The target was a pyridoxamine 5'-phosphate oxidase family protein from Pseudomonadota, possibly just one domain of it. The site combined a helical stretch rich in prolines and aromatic residues with neighbouring, mostly nonpolar strand and loop residues.

Target sequence: MKVESQQNHDLTQLSKLIENIPVCMLSSIDASGALVSRPMAPLEMTYDGAIWFFTDLNSGKVGHLECANLSFVSESNGTYVSISGAAEICQDQVHVENLWTPFARPWFPDGPQSNNIGLLKFLPNAAEYWDAPHSKLVRIFAVAASVIASKPVGMGDHDTLTSLTKPVQNSIDRQII

Starting design, a 67-residue minibinder: GKEKKMSKDEKMTKKEYMRAFDQSFMMAIIMLADAIDRGDEEAEKKAKELIEAAKELRKEYEKNHPQ

Co-folded model of the target and the binder:
């Protein structure tokens, strides 16, 4: 995965855990309310922490995913990563062309100018990982208090700064067994 | 020598190309395993084609970038 410099230390830490893992699982809620998962090839992690994928606009499975998760596994490193967030579909031809490699052509035979190629943007809001060699659970960050603090405040003083500040948890030492 | 489409290949390092190969190859292998488990012969054939296409693209890249 191509990784830009991340906007903060937590996203930098997350990027280092996942940047060399070539395939992850995307989990989401389908139209029936079922939790479903599919393998995905992450292409890029941008400055804002967004993780980008190619997607087929004609699949009919694509929409706005308010509640989604990425799971990354490296058995060789004993690392397991869970990333909660939201995903959306973006039609951005310039960005498609910037991410395009020849190895995408078997999947999209018409090339980067294909009208059925789009981007899935996943934006993290919480991440944690398990370091199996050290029997540790580490939380990198959690759901931002900004969701709560972005509520209209007729009364003033809790409203403003927590929407820009995410709770930060560096690690929680928890033995798995 | 022969001029290739250098402007496209010059956007990526060898390391970036090998990562893109690894992703395409692993996705096709996962597709193959899933197709076999379901008994989906059409998907199995497609997955095998994707595997070979990824291998041919890798051979072409290595031929043009011998480092």
């Amino acid at each position: 995965m191509k990784v830009e410099s991340q906007q903060n230390h937590d996203l930098t830490q997350l990027s280092k855990l996942i940047e060399n893992i070539p395939v992850c699982m995307l989990s989401s809620i389908d139209a029936s309310g079922a939790l479903v998962s599919r393998p995905m090839a992450p292409l890029e992690m941008t400055y804002d922490g967004a993780i980008w994928f190619f997607t087929d606009l004609n699949s009919g499975k694509v929409g706005h995913l308010e509640c989604a998760n990425l799971s990354f596994v490296s058995e060789s490193n004993g690392t397991y990563v869970s990333i909660s967030g939201a995903a959306e579909i973006c039609q951005d031809q310039v960005h498609v062309e910037n991410l395009w490699t020849p190895f995408a052509r078997p999947w999209f035979p018409d090339g980067p100018q294909s009208n059925n190629i789009g981007l899935l943007k996943f934006l993290p809001n919480a991440a944690e990982y398990w370091d199996a060699p050290h029997s540790k659970l580490v939380r990198i960050f959690a759901v931002a208090a900004s969701v709560i603090a972005s509520k209209p405040v007729g009364m003033g003083d809790h409203d403003t700064l927590t929407s820009l500040t995410k709770p930060v948890q560096n690690s929680i030492d928890r033995q798995i067994i | 020598g022969k001029e290739k489409k250098m402007s496209k290949d010059e956007k990526m390092t060898k390391k970036e190309y090998m990562r893109a190969f690894d992703q395409s190859f692993m996705m096709a292998i996962i597709m193959l395993a899933d197709a076999i488990d379901r008994g989906d012969e059409e998907a199995e054939k497609k997955a095998k084609e994707l595997i070979e296409a990824a291998k041919e693209l890798r051979k072409e890249y290595e031929k043009n970038h011998p480092q």

All structures and outcomes here were computed, and none was confirmed by experiment. Each variant was built on the best design so far, called the working design, and compared with it. Edited residues always belong to the binder.

The first variant was Y17F+R58Q. Tyr17, in helix 1, rested against the target's Phe103, which Arg58 in helix 2 only grazed. Predicted binding strength was lower than for the starting design. The binder could not be placed reliably, so no new contacts could be read and neither edit could be singled out.

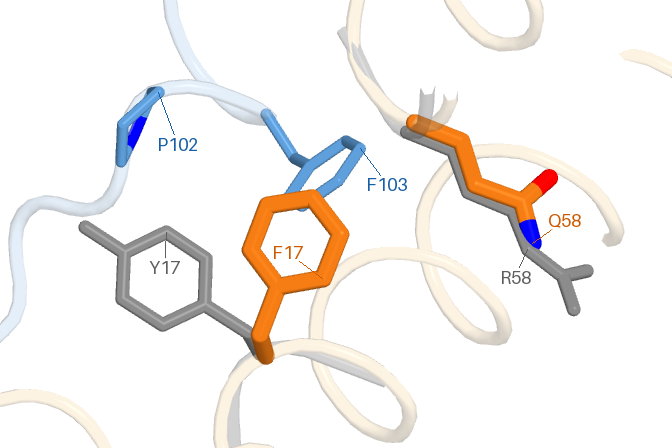
Y17F+R58Q laid onto the earlier pose near target Pro102 and Phe103, with old side chains gray, new ones orange and target residues blue. Here and below, any dashes link polar atoms that lie close in one sampled model; only those that persist from model to model count as bonds in the text.

A53Y replaced a helix 2 alanine lying against the target's Pro106. Carrying it, the binder was predicted to bind worse than the working design. Its placement was uncertain; perhaps a tyrosine ring needed more room than that spot offered.

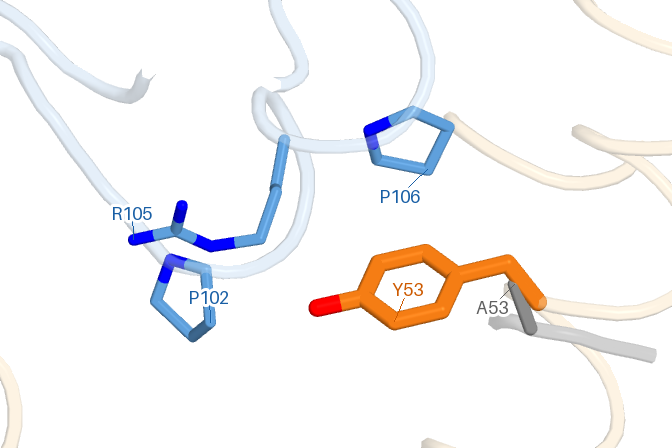
A53Y near target Pro102, Arg105 and Pro106.

F21V+I30H changed two helix 1 residues, Phe21 against the target's Phe103 and Ile30 against its Pro39. Introducing the pair decreased predicted affinity. No dependable binding mode emerged. Losing an aromatic contact or putting a polar ring beside a proline could each have been responsible.

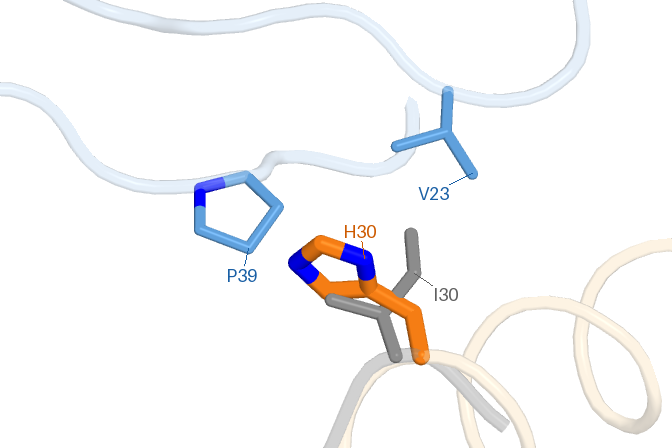
I30H laid onto the earlier pose near target Val23 and Pro39.

Y17M exchanged the tyrosine on the target's Phe103 for a flexible side chain. With it applied, modelled binding was reduced. The complex was too uncertain to inspect, but since phenylalanine had also appeared in a losing variant, both the ring and the hydroxyl may have mattered.

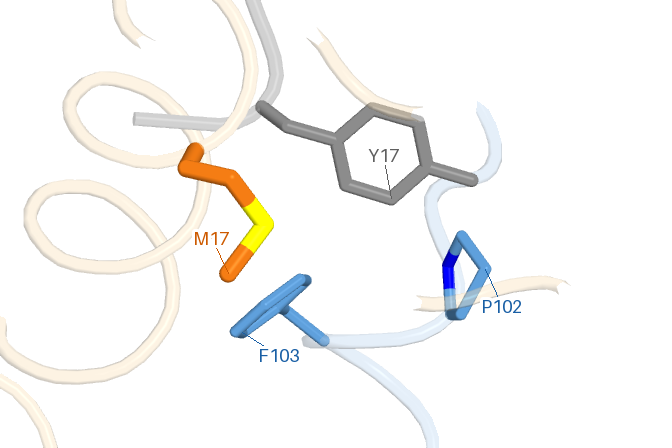
Y17M near target Pro102 and Phe103.

M27F altered a methionine nestled among the target's Val23, Pro39, Met40, Ala41 and Trp107. Per the model, it probably lowered affinity. The binder found no convincing position, plausibly because a rigid ring fitted this enclosed spot poorly.

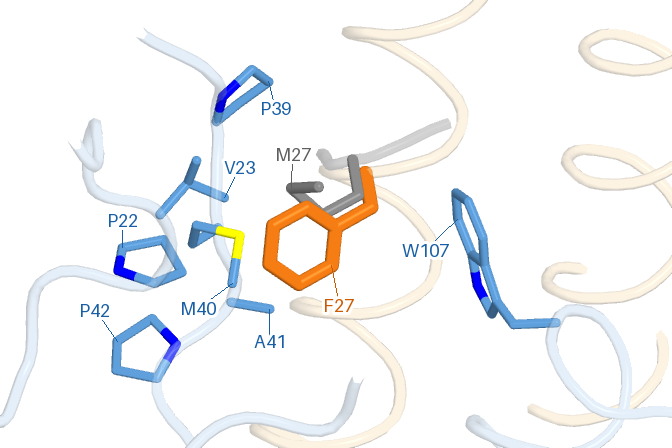
M27F laid onto the earlier pose among target Val23, Pro39, Met40, Ala41 and Trp107.

Next came R19A+A20V+A28L. Arg19 had brushed the target's Met1 and Asn20, Ala20 had sat against its Thr101 and Phe103, and Ala28 had just reached its Trp107. Computed binding strength was lower than for the working design. With no trustworthy pose, crowding at either alanine position remained only a guess.

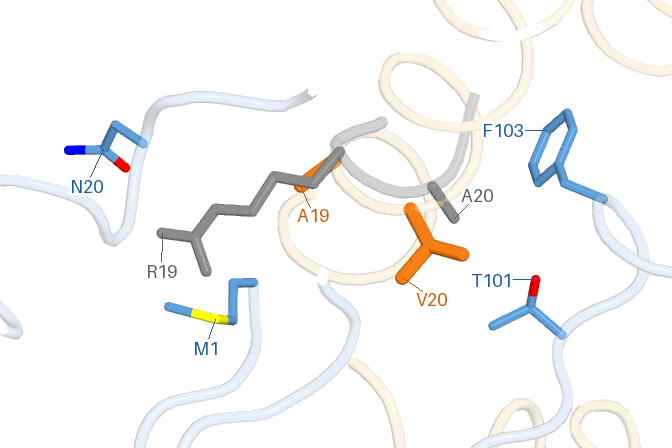
R19A+A20V laid onto the earlier pose near target Met1, Asn20, Thr101 and Phe103.

D37G removed a helix 1 aspartate that had no consistent target contact. Carrying it, the binder was expected to bind better, and this became the working design. Gly37 made no lasting contact either. Elsewhere, binder Lys8 gained a hydrogen bond to the backbone of target Asn98, while binder Ala20 left target Thr101 and binder Ser24 lost its bond to the backbone of target Phe103. These shifts did not clearly explain the gain.

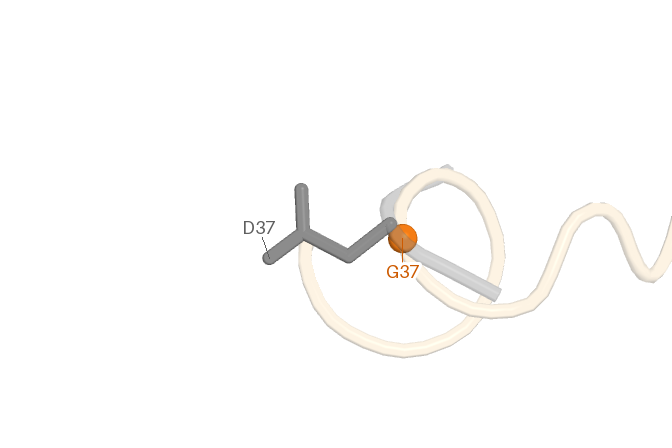
D37G with the old binder laid onto the new pose and no target residue close enough to draw.

L50F enlarged a helix 2 leucine touching the target's Pro106 and Trp107. Introducing it decreased modelled affinity. Phe50 kept both partners, but binder Ser24 lost its hydrogen bond to Trp107, suggesting that the ring disturbed the fit around the tryptophan.

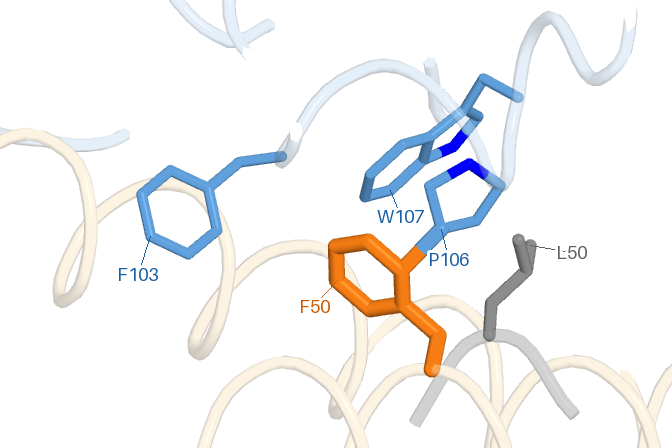
L50F near target Phe103, Pro106 and Trp107.

A28G took the methyl group from Ala28, which by now lay against the target's Trp107. With this edit, predicted binding was reduced. Gly28 scarcely reached the tryptophan, and the bond from binder Lys8 to target Asn98 disappeared. Glycine probably cost both a small nonpolar contact and some helix stability.

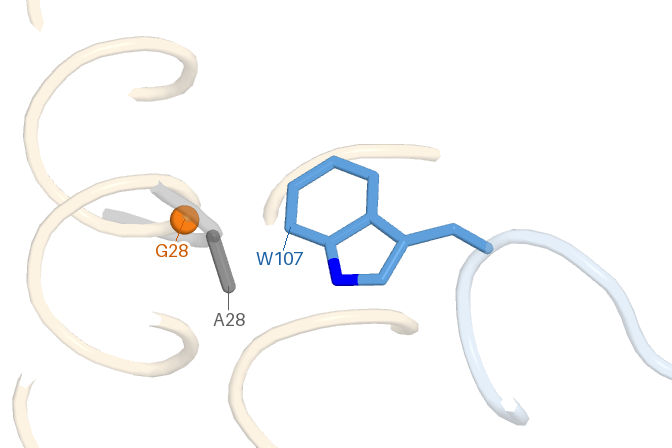
A28G beside target Trp107.

M27L+R58F changed the methionine enclosed by the target's Val23, Pro39, Met40, Ala41 and Trp107, plus an arginine without a regular partner. Per the model, the pair boosted affinity greatly, and both edits joined D37G in the working design.

Leu27 retained Val23, Pro39 and Trp107, while Phe58 lightly touched the target's Phe103. Binder Arg19 traded its hydrogen bond to target Asn20 for bonds to the backbones of Glu19 and Ile21 and contact with Met1. Leucine may have supplied similar nonpolar bulk with less flexibility, but its share could not be separated from that of Phe58.

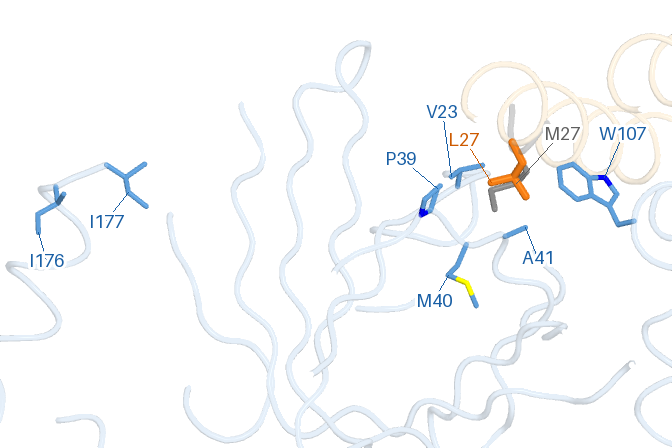
M27L among target Val23, Pro39, Met40, Ala41 and Trp107.

L50H put a polar ring in place of the leucine on the target's Pro106 and Trp107. Predicted binding strength was far lower than for the working design. His50 kept both contacts and even hydrogen-bonded to the Pro106 backbone, but binder Ala53 and Leu57 came away from that proline. Together with L50F, this suggested that rings here upset neighbouring contacts that leucine allowed.

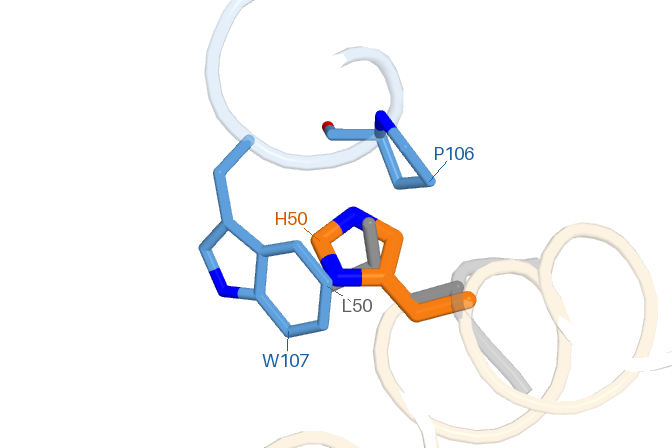
L50H beside target Pro106 and Trp107.

A47Y enlarged a helix 2 alanine that did not regularly meet the target. Carrying it, the binder was predicted to bind far worse. Tyr47 reached the target's Trp107, yet binder Arg19 lost hydrogen bonds to the backbones of target Glu19, Ile21 and Pro42, regaining the one to Asn20. The added bulk may have shifted the binder, buying one contact at the expense of others.

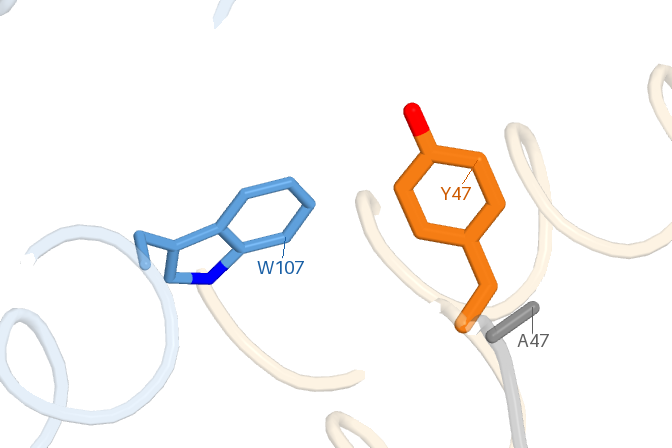
A47Y beside target Trp107.

I30A+M31Q+A54L involved both helices. Ile30 had leaned on the target's Pro39 and Met31 on its Trp107, while Ala54 had skimmed its Phe103. Introducing the three increased predicted affinity, and all were carried forward.

Ala30 still touched Pro39, Gln31 kept Trp107 and added a hydrogen bond to it, and Leu54 spanned Phe103, Pro106 and Trp107, although binder Arg19 gave up some contacts. Fuller coverage of the aromatic patch and the new bond were both plausible reasons, but no edit was tested alone.

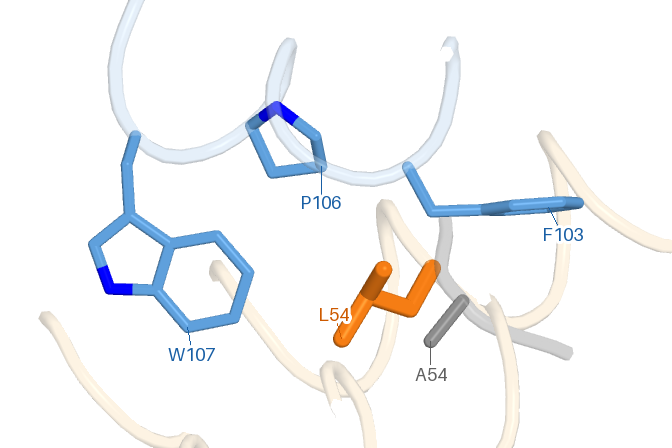
A54L near target Phe103, Pro106 and Trp107.

Then came Q23S+L27M+F58L. Gln23 had hydrogen-bonded to the backbones of target Pro22 and Pro42 and touched Ala41, Leu27 had filled the hollow by target Val23, and Phe58 had settled onto target Phe103. With these edits applied, computed binding was reduced. Ser23 held only Pro22, whereas Met27 and Leu58 kept their predecessors' partners. Binder Tyr61 also left Phe103. Serine's shorter reach was a likely contributor, though the other edits could have mattered too.

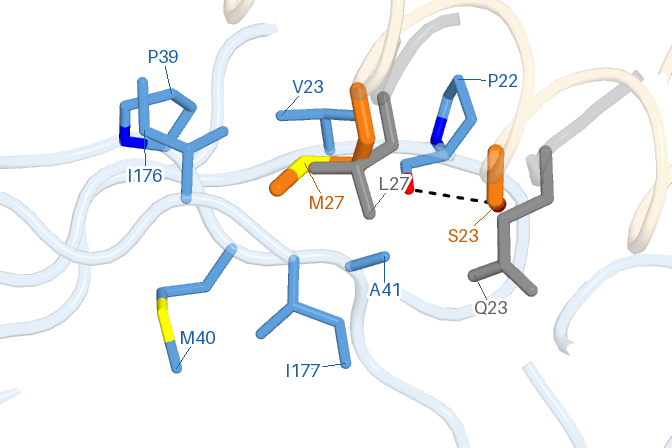
Q23S+L27M near target Pro22, Val23, Pro39, Met40 and Ala41.

D9N+A28K+D34A changed a loop aspartate at the fringe of the target's Pro102, the alanine on its Trp107 and an aspartate on its Pro39. Per the model, the set lowered affinity sharply. No reliable complex was obtained. A long, charged lysine beside the tryptophan was a reasonable suspect, as every variant replacing Ala28 had fared worse, but it was not isolated.

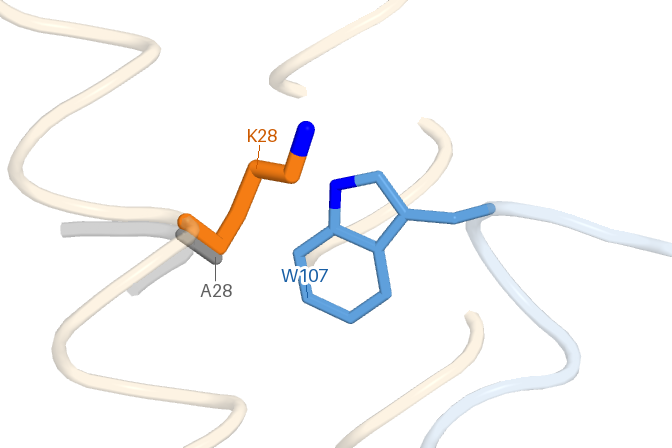
A28K beside target Trp107.

E3D+L57Q+F58H altered a loop glutamate with no settled contact, the leucine on the target's Phe103 and Pro106, and the phenylalanine on its Phe103. Expected binding strength was lower than for the working design. Gln57 kept Phe103 and hydrogen-bonded to the backbone of target Pro102 but lost Pro106, and neither His58 nor Asp3 engaged the target consistently. Polar side chains probably covered this nonpolar surface less well.

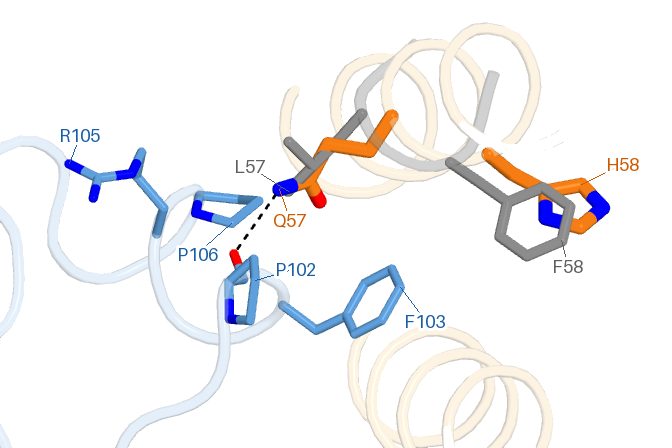
L57Q+F58H near target Pro102, Phe103, Arg105 and Pro106.

The best design overall carried M27L+I30A+M31Q+D37G+A54L+R58F. It was predicted to bind far better than the start, with a confidently modelled interface.

Final sequence: GKEKKMSKDEKMTKKEYMRAFDQSFMLAIAQLADAIGRGDEEAEKKAKELIEALKELFKEYEKNHPQ

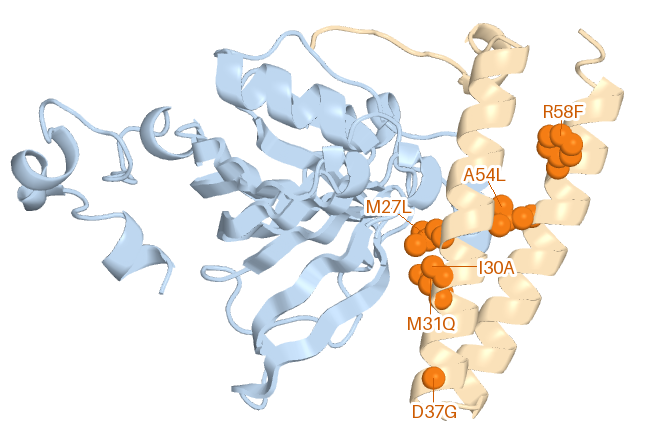
The whole final complex, with the target pale blue, the binder pale orange and side chains that differ from the start as orange spheres.

The predictions favored broad nonpolar coverage of the target's Phe103, Pro106 and Trp107. The binder supplied it with leucines at 50, 54 and 57 and with Tyr17, Phe21, Phe58 and Tyr61 around Phe103. The favored design also placed Leu27 between target Val23, Pro39 and Trp107, and kept small alanines at 20, 28, 30 and 53. Its polar residues had specific partners: Gln23, Ser24 and Arg38 bonded to the target's backbone, and Gln31 to Trp107. Several of these preferences rested on combined edits or on contacts alone.

The clearest things to avoid, judging by single edits, were aromatic rings at binder positions 27, 47, 50 and 53, glycine at 28 and methionine at 17. More tentatively, the predictions disfavored shortening Gln23, enlarging Ala28 or making 57 and 58 polar, even when that brought a new hydrogen bond.